The target is 6-phospho-3-hexuloisomerase.

Target sequence: MIKKTGKEIINKVASIINDLDEEQVDTFVDEIVKSRTIFVIGAGRSGLVARAFAMRLMHLGFSVYVVGDTVTPSLRPGDLLVAISGSGETASVVSSIITAREHKARVIAITGQEESTVAKGAGVFVKIQTVVRKEKKDRDYTANQLSGATATLTPLGTVFELSSLIFCDSVIAELMKIMGTTESEMKRQHANIE

Starting nanobody sequence: QVQLVESGGGLVQPGGRLRLSCAASGFKYIVHYMQWYRQSPGTERELVAAIGPLGGSTDYGDSVKGRFTISRDNAKTTVYLEMNSLKPEDTATYYCSAPYKNKEYWGRGTQVTVSS

Predicted complex (target, then binder):
């Protein structure tokens, strides 16, 4: 039933968000705040998450480009690459990290696999712990489904991309607080002088 | 409309000091990243200094490290460049710059001339 499945997905995402590493999150936000220009990359559904994040960042006034679009400038020192890859092995994402490093840009990532090429290449990452299936683990699907476990079937990265999207929107909310708090303080200081 | 307006340039003796200001207006949010560039005739613009939105993250071009200081006053939406121990090679037009929504905004520039 769709309502039951939707609630199960929501509960899994909530658990993942609760388990985020606060130091990883704080470092991720800090890298965005101090960046000159932001480049985002992901493939498939992670690419859609990257584009959604880019749009929200641009609404806040950041300069943001999606890697692979027709007009993408060269990376420079002070620029930031944000890479999104559930497996951490997506070839186009790995290639972009290599290029960013060659141009001395900073790299941060969102990935489900801390031992992955993407995580190691980025150095700074937020781990979104999901059940990321290797092909040889199809029996794990069957066992979870047979046991009646609430989180039995998200094999296509659905939970990773949904969690990444919610995390990115939470980053936007935090950035708005940082920028809005400063703006509010400026207004209070001005009013007190008058 | 988004504007950046520089002021504080002028003629100064070698070893002298100047303070440049860049007033920002028309941004919906506090501009998070502000830069000073300079350009001499026949050369490309070079980065002089950059500052993040909270004032704690600063960066400087190699030729000005230790002599120039960037700071900001968010209450006035203004960025400053304190220039000390000025040299003839610092003679240039100084531009304030900010990336904002995939566009680079520039002021009109202020002339700094270091000459005896």
């Amino acid at each position: 039933m769709i309502k039951k499945t939707g609630k199960e997905i929501i509960n899994k995402v909530a658990s993942i968000i609760n388990d985020l590493d606060e130091e990883q999150v704080d470092t991720f936000v800090d890298e965005i705040v101090k960046s000159r220009t932001i480049f985002v990359i992901g493939a498939g559904r992670s690419g859609l998450v990257a584009r959604a994040f880019a749009m929200r960042l641009m609404h806040l006034g950041f300069s943001v480009y999606v890697v692979g679009d027709t007009v993408t400038p060269s990376l420079r020192p002070g620029d930031l690459l944000v890479a999104i890859s559930g497996s951490g092995e997506t070839a186009s994402v790995v290639s972009s990290i290599i290029t960013a490093r060659e141009h001395k840009a900073r790299v941060i990532a969102i990935t489900g696999q801390e031992e992955s090429t993407v995580a190691k290449g980025a150095g700074v990452f937020v781990k979104i712990q999901t059940v990321v299936r290797k092909e040889k683990k199809d029996r794990d699907y069957t066992a979870n489904q047979l046991s009646g476990a609430t989180a039995t079937l998200t094999p296509l990265g659905t939970v990773f991309e949904l969690s990444s999207l919610i995390f990115c929107d939470s980053v936007i909310a935090e950035l708005m607080k940082i920028m809005g708090t400063t703006e509010s303080e400026m207004k209070r200081q001005h009013a007190n002088i008058e | 409309q988004v504007q950046l307006v520089e002021s504080g340039g002028g003629l100064v003796q070698p070893g002298g000091r100047l303070r440049l200001s860049c007033a920002a207006s028309g941004f919906k949010y506090i501009v998070h990243y502000m830069q000073w560039y300079r350009q001499s005739p026949g050369t490309e613009r070079e980065l002089v200094a950059a500052i993040g939105p909270l004032g704690g993250s600063t960066d400087y071009g190699d030729s000005v490290k230790g002599r120039f200081t960037i700071s900001r006053d968010n209450a006035k939406t203004t960025v400053y460049l304190e220039m000390n121990s000025l040299k003839p090679e610092d003679t240039a037009t100084y531009y304030c710059s900010a990336p904002y929504k995939n566009k680079e905004y520039w002021g009109r520039g202020t002339q700094v001339t270091v000459s005896s």

Nothing here is measured in a laboratory: every structure and every outcome is a computational prediction.

## Mutant 1: K101H

K101, in the binder's CDR3 loop, lies against target M58, H59 and G61 and shares a backbone hydrogen bond with G61. Following K101H, the binder is predicted to hold the target less tightly. Histidine still touches G61 and bonds to the M58 backbone, but the H59 contact and the G61 bond disappear. The long, flexible lysine probably follows this surface better. The starting design remains the incumbent, the best design so far and the basis of the next mutant.

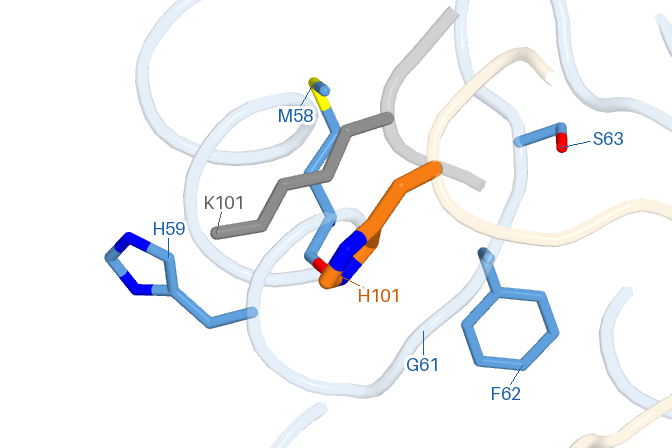
K101H beside target M58, H59, G61, F62 and S63, with the old side chain gray, the new one orange and target residues blue. Only one of the repeated predictions is pictured each time, with dashes for its possible hydrogen bonds; the discussion ignores those that don't recur across predictions.

## Mutant 2: I30Y

I30Y enlarges a CDR1 residue that only grazes target M179. The mutant is predicted to be a poorer binder than the incumbent. It cannot be placed reliably on the target, so contacts offer no explanation, although the ring may be too bulky for the site.

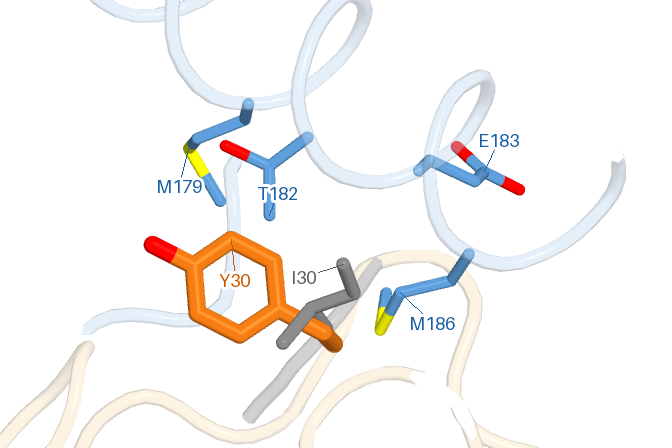
I30Y with target M179, T182, E183 and M186.

## Mutant 3: Y29H and Y33K

Two CDR1 tyrosines change together: Y29, which rests on target L60, and Y33, which lies along target K34, S35 and R36. In brief, the prediction for Y29H with Y33K is much worse. No dependable binding geometry emerges. Losing two broad packing surfaces is a plausible cause, but the effects of the mutations cannot be separated.

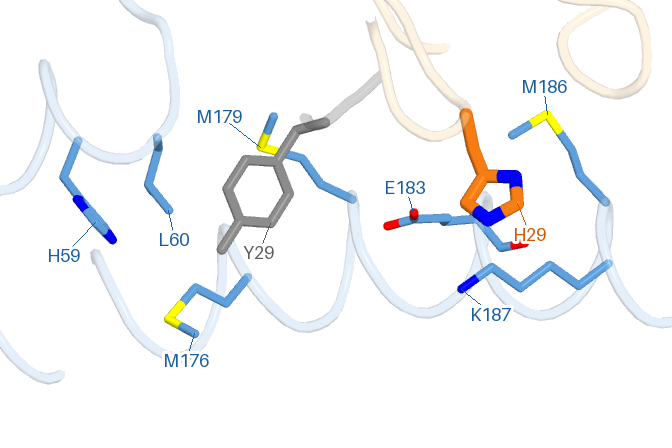
Y29H, with the mutant laid onto the earlier pose, among target residues including H59, L60, M176 and M179.

## Mutant 4: S57L

In CDR2, S57 sits against K34 on a target helix. With S57L, predicted affinity falls sharply. The binder's placement becomes uncertain, leaving no new contacts to interpret. A small polar side chain may suit the space beside the charged lysine better than a branched hydrocarbon does.

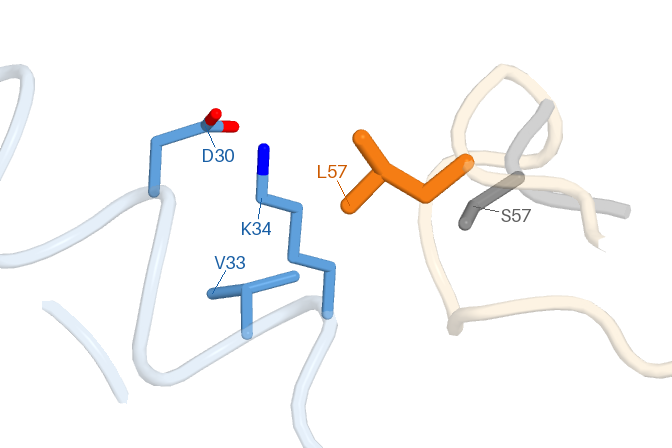
S57L near target D30, V33 and K34.

## Mutant 5: G52S and P53A

G52S and P53A alter adjacent CDR2 residues, of which G52 has no stable partner and P53 rests on target V33. In the modelled complex, this mutant binds more favorably than the incumbent. S52 now meets target K34, while A53 only brushes V33. The added contact or release from proline's backbone constraint could be responsible, and neither mutation is tested alone. Both are carried forward.

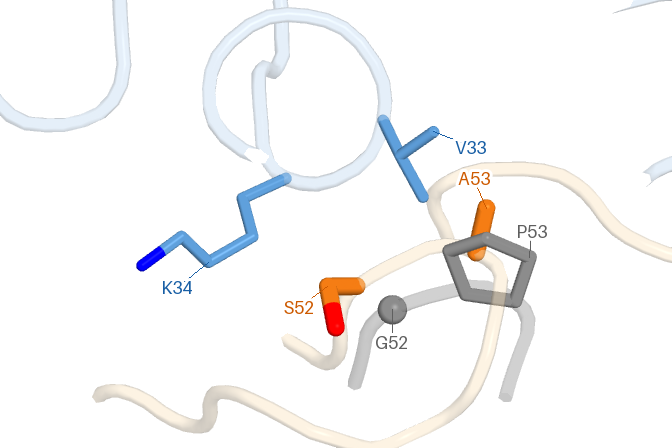
G52S and P53A beside target V33 and K34.

## Mutant 6: P99L

P99 in CDR3 makes only glancing contact with target R36, T37, G61 and S63. Following P99L, the binder is expected to bind far more tightly, and the mutant becomes the incumbent. Leucine settles against R36, probably using the hydrocarbon portion of the arginine.

CDR1 also gains contacts: binder I30 forms a backbone-to-backbone hydrogen bond with target M179, and binder H32 bonds to the backbone of target G61 and touches S63. These gains appear to outweigh the loss of I30's contact with target M186 and of a bond from the backbone of binder Y100 to target S63.

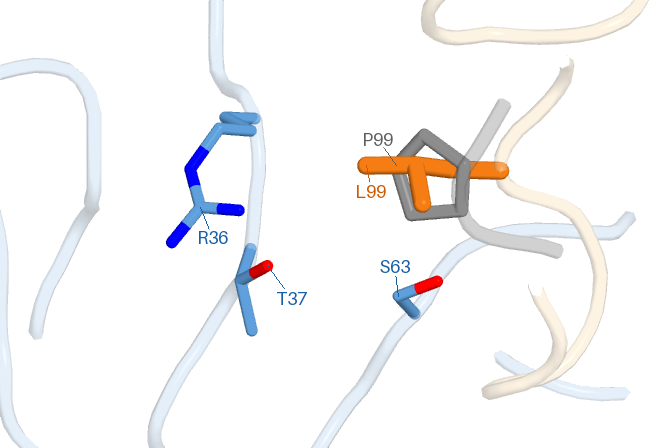
P99L with target R36, T37 and S63.

## Mutant 7: K28Y

K28Y replaces a CDR1 lysine that lightly touches target H59 and T182. The result is predicted to be a much poorer binder than the incumbent. Tyrosine merely skims target E183, M186, K187 and H190. Binder Y29 trades target M179 and G180 for H59, and binder I30 loses its bond to M179, although binder H32 gains target V33 and S35. A peripheral residue thus seems able to govern how its neighbors sit.

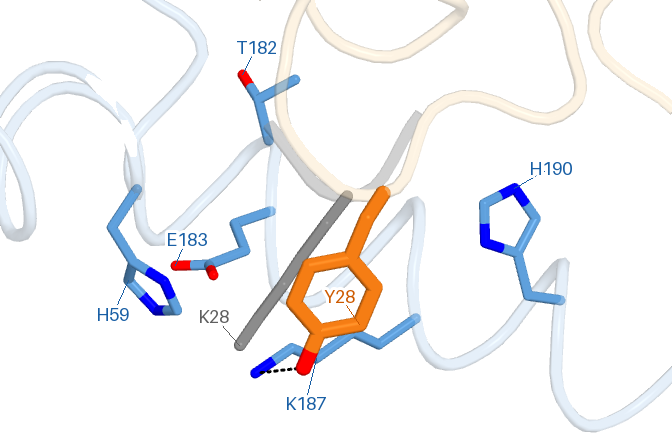
K28Y among target H59, T182, E183, K187 and H190.

## Mutant 8: Y100W

Y100 in CDR3 lies over target G61. In a word, the computed verdict on Y100W is better, and the mutation joins the incumbent. Tryptophan contacts the same residue, so no new partner explains the gain. Because glycine leaves the target backbone exposed, the broader ring may simply cover it more fully.

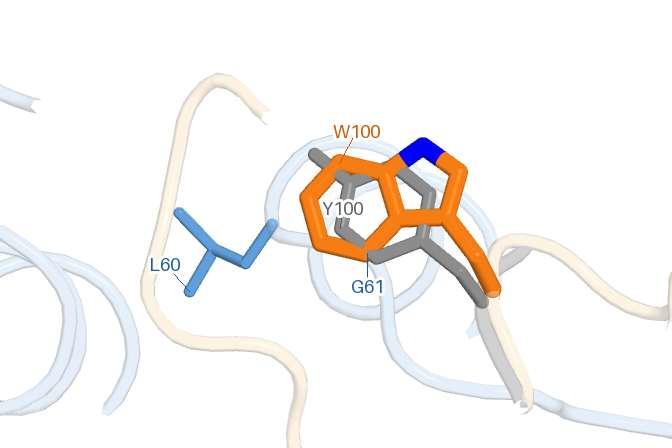
Y100W beside target L60 and G61.

## Mutant 9: Y29W

In the incumbent, binder Y29 spans target L60, M179 and G180. With Y29W, affinity is expected to drop steeply. Tryptophan keeps L60 and M179 but misses G180, while binder I30 loses both its bond and its packing with M179, and binder H32 leaves target S63. The larger ring probably fits only by displacing the surrounding loop.

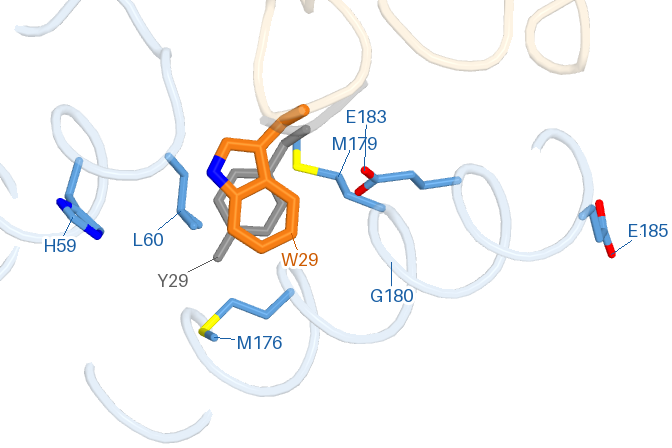
Y29W among target residues including L60, M176, M179 and G180.

## Mutant 10: Y29M and L54Y

Y29M removes the binder's ring from target L60, M179 and G180, while L54Y enlarges a CDR2 residue lying against target V33 and I178. In the computed complex, this mutant binds much less favorably than the incumbent. Y54 adds target M179 to its partners, but M29 only grazes target H59, L60 and G61. The binder shifts, and although its H32 finds target V33 and S35, the original hydrogen bonds of its I30 and H32 break. Poorer packing at 29, crowding at 54, or both may be responsible.

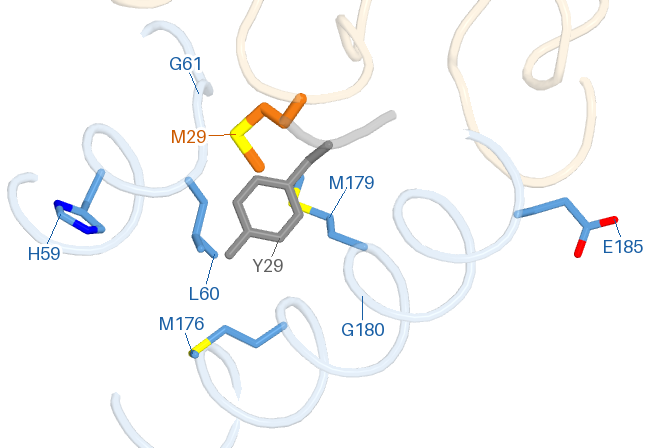
Y29M with target residues including H59, L60, G61, M179 and G180.

## Mutant 11: H32N

H32 in CDR1 hydrogen bonds to the backbones of target R36 and G61 and rests against F62 and S63. Following H32N, the binder is predicted to bind far less tightly. Asparagine retains only F62, binder Y29 loses target G180, and binder I30 loses its bond to target M179. Although an amide can form hydrogen bonds, it apparently lacks the reach and shape with which the imidazole ring bridges two target loops.

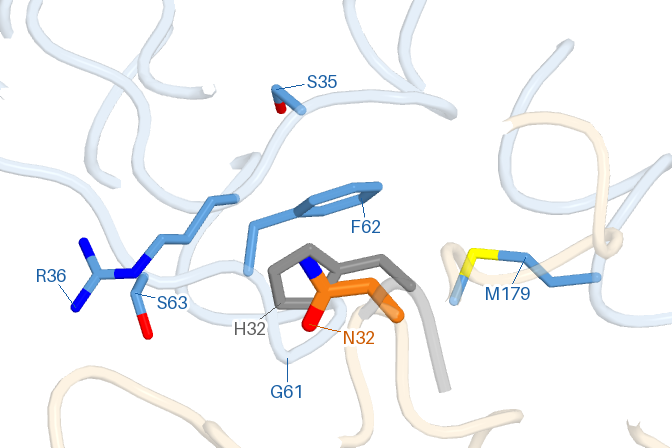
H32N among target S35, R36, G61, F62, S63 and M179.

## Mutant 12: I30V and K101G

I30V shortens the binder side chain that meets target M179 and T182, and K101G removes the one lying along target M58, H59 and G61. The pair is predicted to give a poorer binder than the incumbent. Both positions keep their backbone hydrogen bonds, but V30 loses T182 and G101 has none of the lysine's packing. Binder N102 also exchanges its packing and backbone bond with target S63 for a different hydrogen bond to that residue. Reduced side-chain contact is the likely cost, though each mutation's share is unknown.

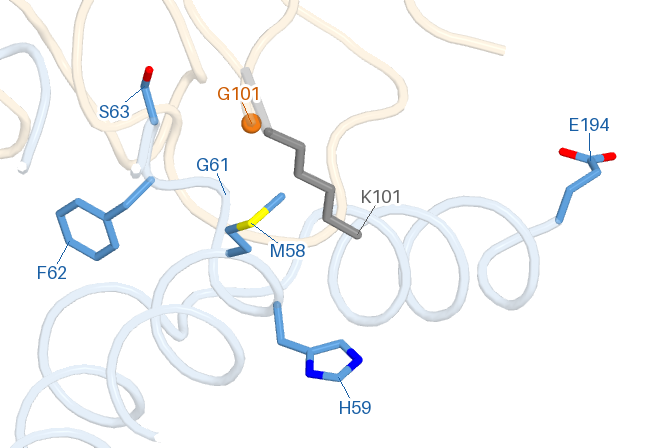
K101G with target M58, H59, G61, F62, S63 and E194.

## Mutant 13: Y29R and S52T

Y29R puts a charge at the binder position facing target L60, M179 and G180, and S52T adds a methyl group beside target K34. Put briefly, the predicted outcome is much worse. T52 keeps K34, but R29 abandons the tyrosine's partners for a salt bridge with target E183. In the altered pose, binder I30 bonds to E183 instead of M179, and binder H32 to target V33 instead of R36. The salt bridge seems a poor substitute for nonpolar packing, although S52T may also contribute.

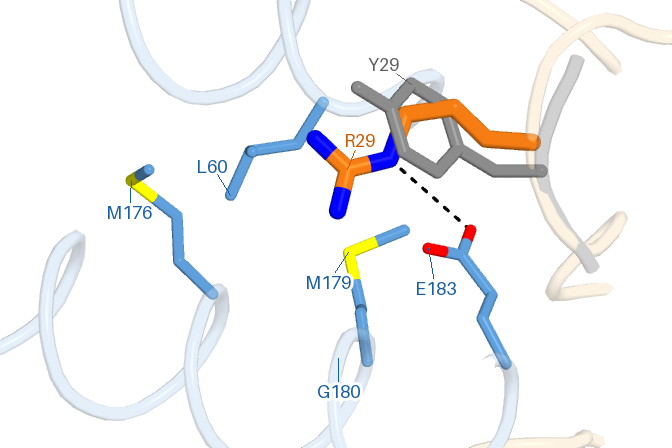
Y29R, with the old binder laid onto the new pose, near target L60, M176, M179, G180 and E183.

## Mutant 14: Y29D

Y29D exchanges the same binder tyrosine, set against target L60, M179 and G180, for a short acidic residue. With this mutation, modelled affinity decreases greatly. Aspartate scarcely reaches target H59 and L60, the binder moves, and its I30 and H32 lose their bonds to the target backbone. A carboxylate probably neither fills this largely nonpolar site nor tolerates burial there.

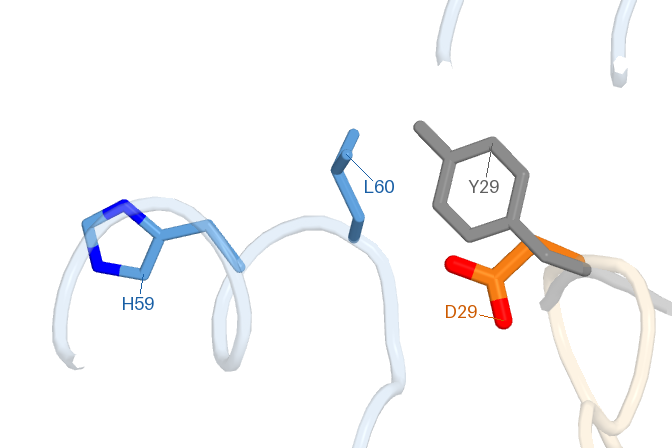
Y29D, with the old binder laid onto the new pose, beside target H59 and L60.

## Mutant 15: G26V and Y29N

G26V changes a CDR1 glycine with no lasting target contact, and Y29N places a small neutral amide where tyrosine covers target L60, M179 and G180. In the model, this mutant binds far less favorably than the incumbent. V26 finds no stable partner, N29 only brushes G180, and the binder shifts, losing the hydrogen bonds of its I30 and H32. The resemblance to Y29D suggests that losing the ring matters even without an added charge, though an effect of G26V cannot be excluded.

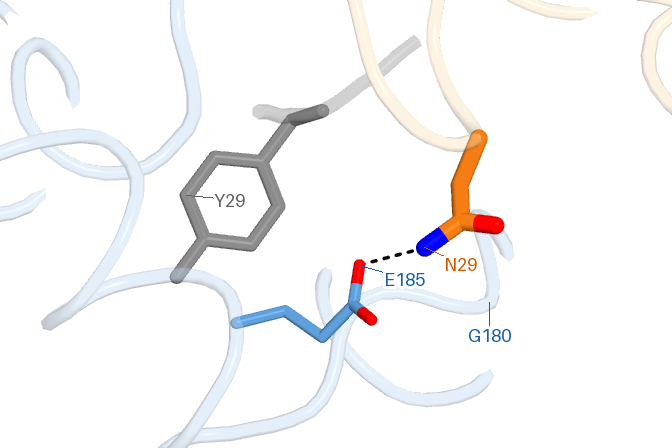
Y29N, with the old binder laid onto the new pose, near target G180 and E185.

## Mutant 16: F27S

F27 in CDR1 has no consistent contact with the target. Following F27S, the binder is expected to bind less tightly. Serine lightly touches target T181, the backbone of binder K28 bonds to T181, and binder Y29 gains target M176. However, binder H32 loses its bonds to target R36 and G61 and its contact with S63. Phenylalanine may therefore support the loop from within, holding H32 in position.

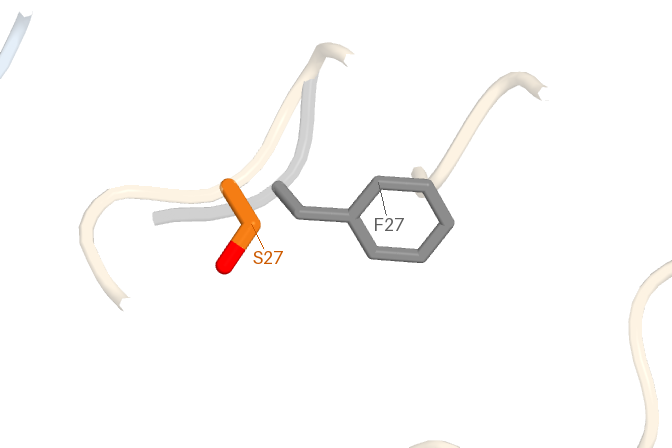
F27S, with no target residue close enough to be drawn.

## Mutant 17: Y33I

Y33I replaces the CDR1 tyrosine that, in the incumbent, leans on target R36. The mutant is predicted to be a far poorer binder. Its position on the target is too uncertain for contacts to be assigned. A flat aromatic ring plausibly suits the arginine better than isoleucine does, a reading also consistent with the earlier mutant containing Y33K.

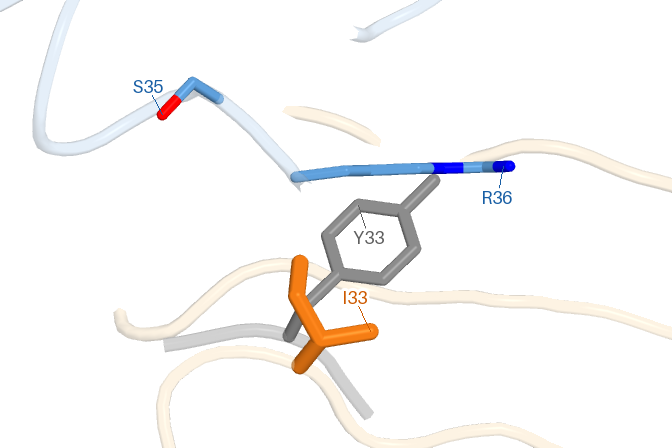
Y33I beside target S35 and R36.

## The final design and the target's preferences

The best design overall is mutant 8, which carries G52S, P53A, P99L and Y100W. It is predicted to bind far better than the starting nanobody, and its interface is modelled with confidence.

Final sequence: QVQLVESGGGLVQPGGRLRLSCAASGFKYIVHYMQWYRQSPGTERELVAAISALGGSTDYGDSVKGRFTISRDNAKTTVYLEMNSLKPEDTATYYCSALWKNKEYWGRGTQVTVSS

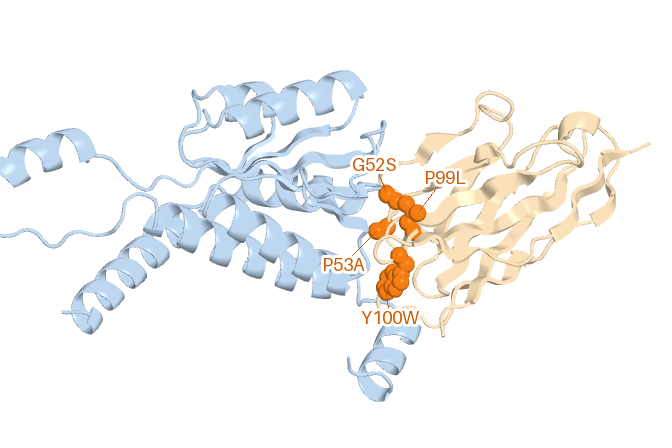
The whole final complex, with the target pale blue, the binder pale orange and side chains that differ from the start as orange spheres.

The predictions favor a CDR1 seated precisely against the target backbone. Histidine at binder position 32 bridges target R36 and G61, and isoleucine at 30 lies against target M179 while bonding to it through the backbone, a bond whose loss repeatedly accompanies large setbacks. Tyrosine is preferred at 29, across target L60, M179 and G180, and at 33, against target R36.

In CDR3, they favor leucine at 99 against target R36, a broad aromatic ring at 100 over target G61, and a long lysine at 101 along target M58 and H59. Binder N102 engages the target strand from S63 to Y65, though no alternative is tested. In CDR2, they favor small residues near target V33 and K34, namely the pair S52 and A53 together with S57, while binder L54 supplies nonpolar contact with target V33 and I178.

The predictions disfavor larger, smaller or charged replacements for binder Y29, added bulk at 30 or 57, and loss of the rings at 32 and 33. They also favor retaining binder F27 and K28, which hardly meet the target but appear to keep their neighbors in place.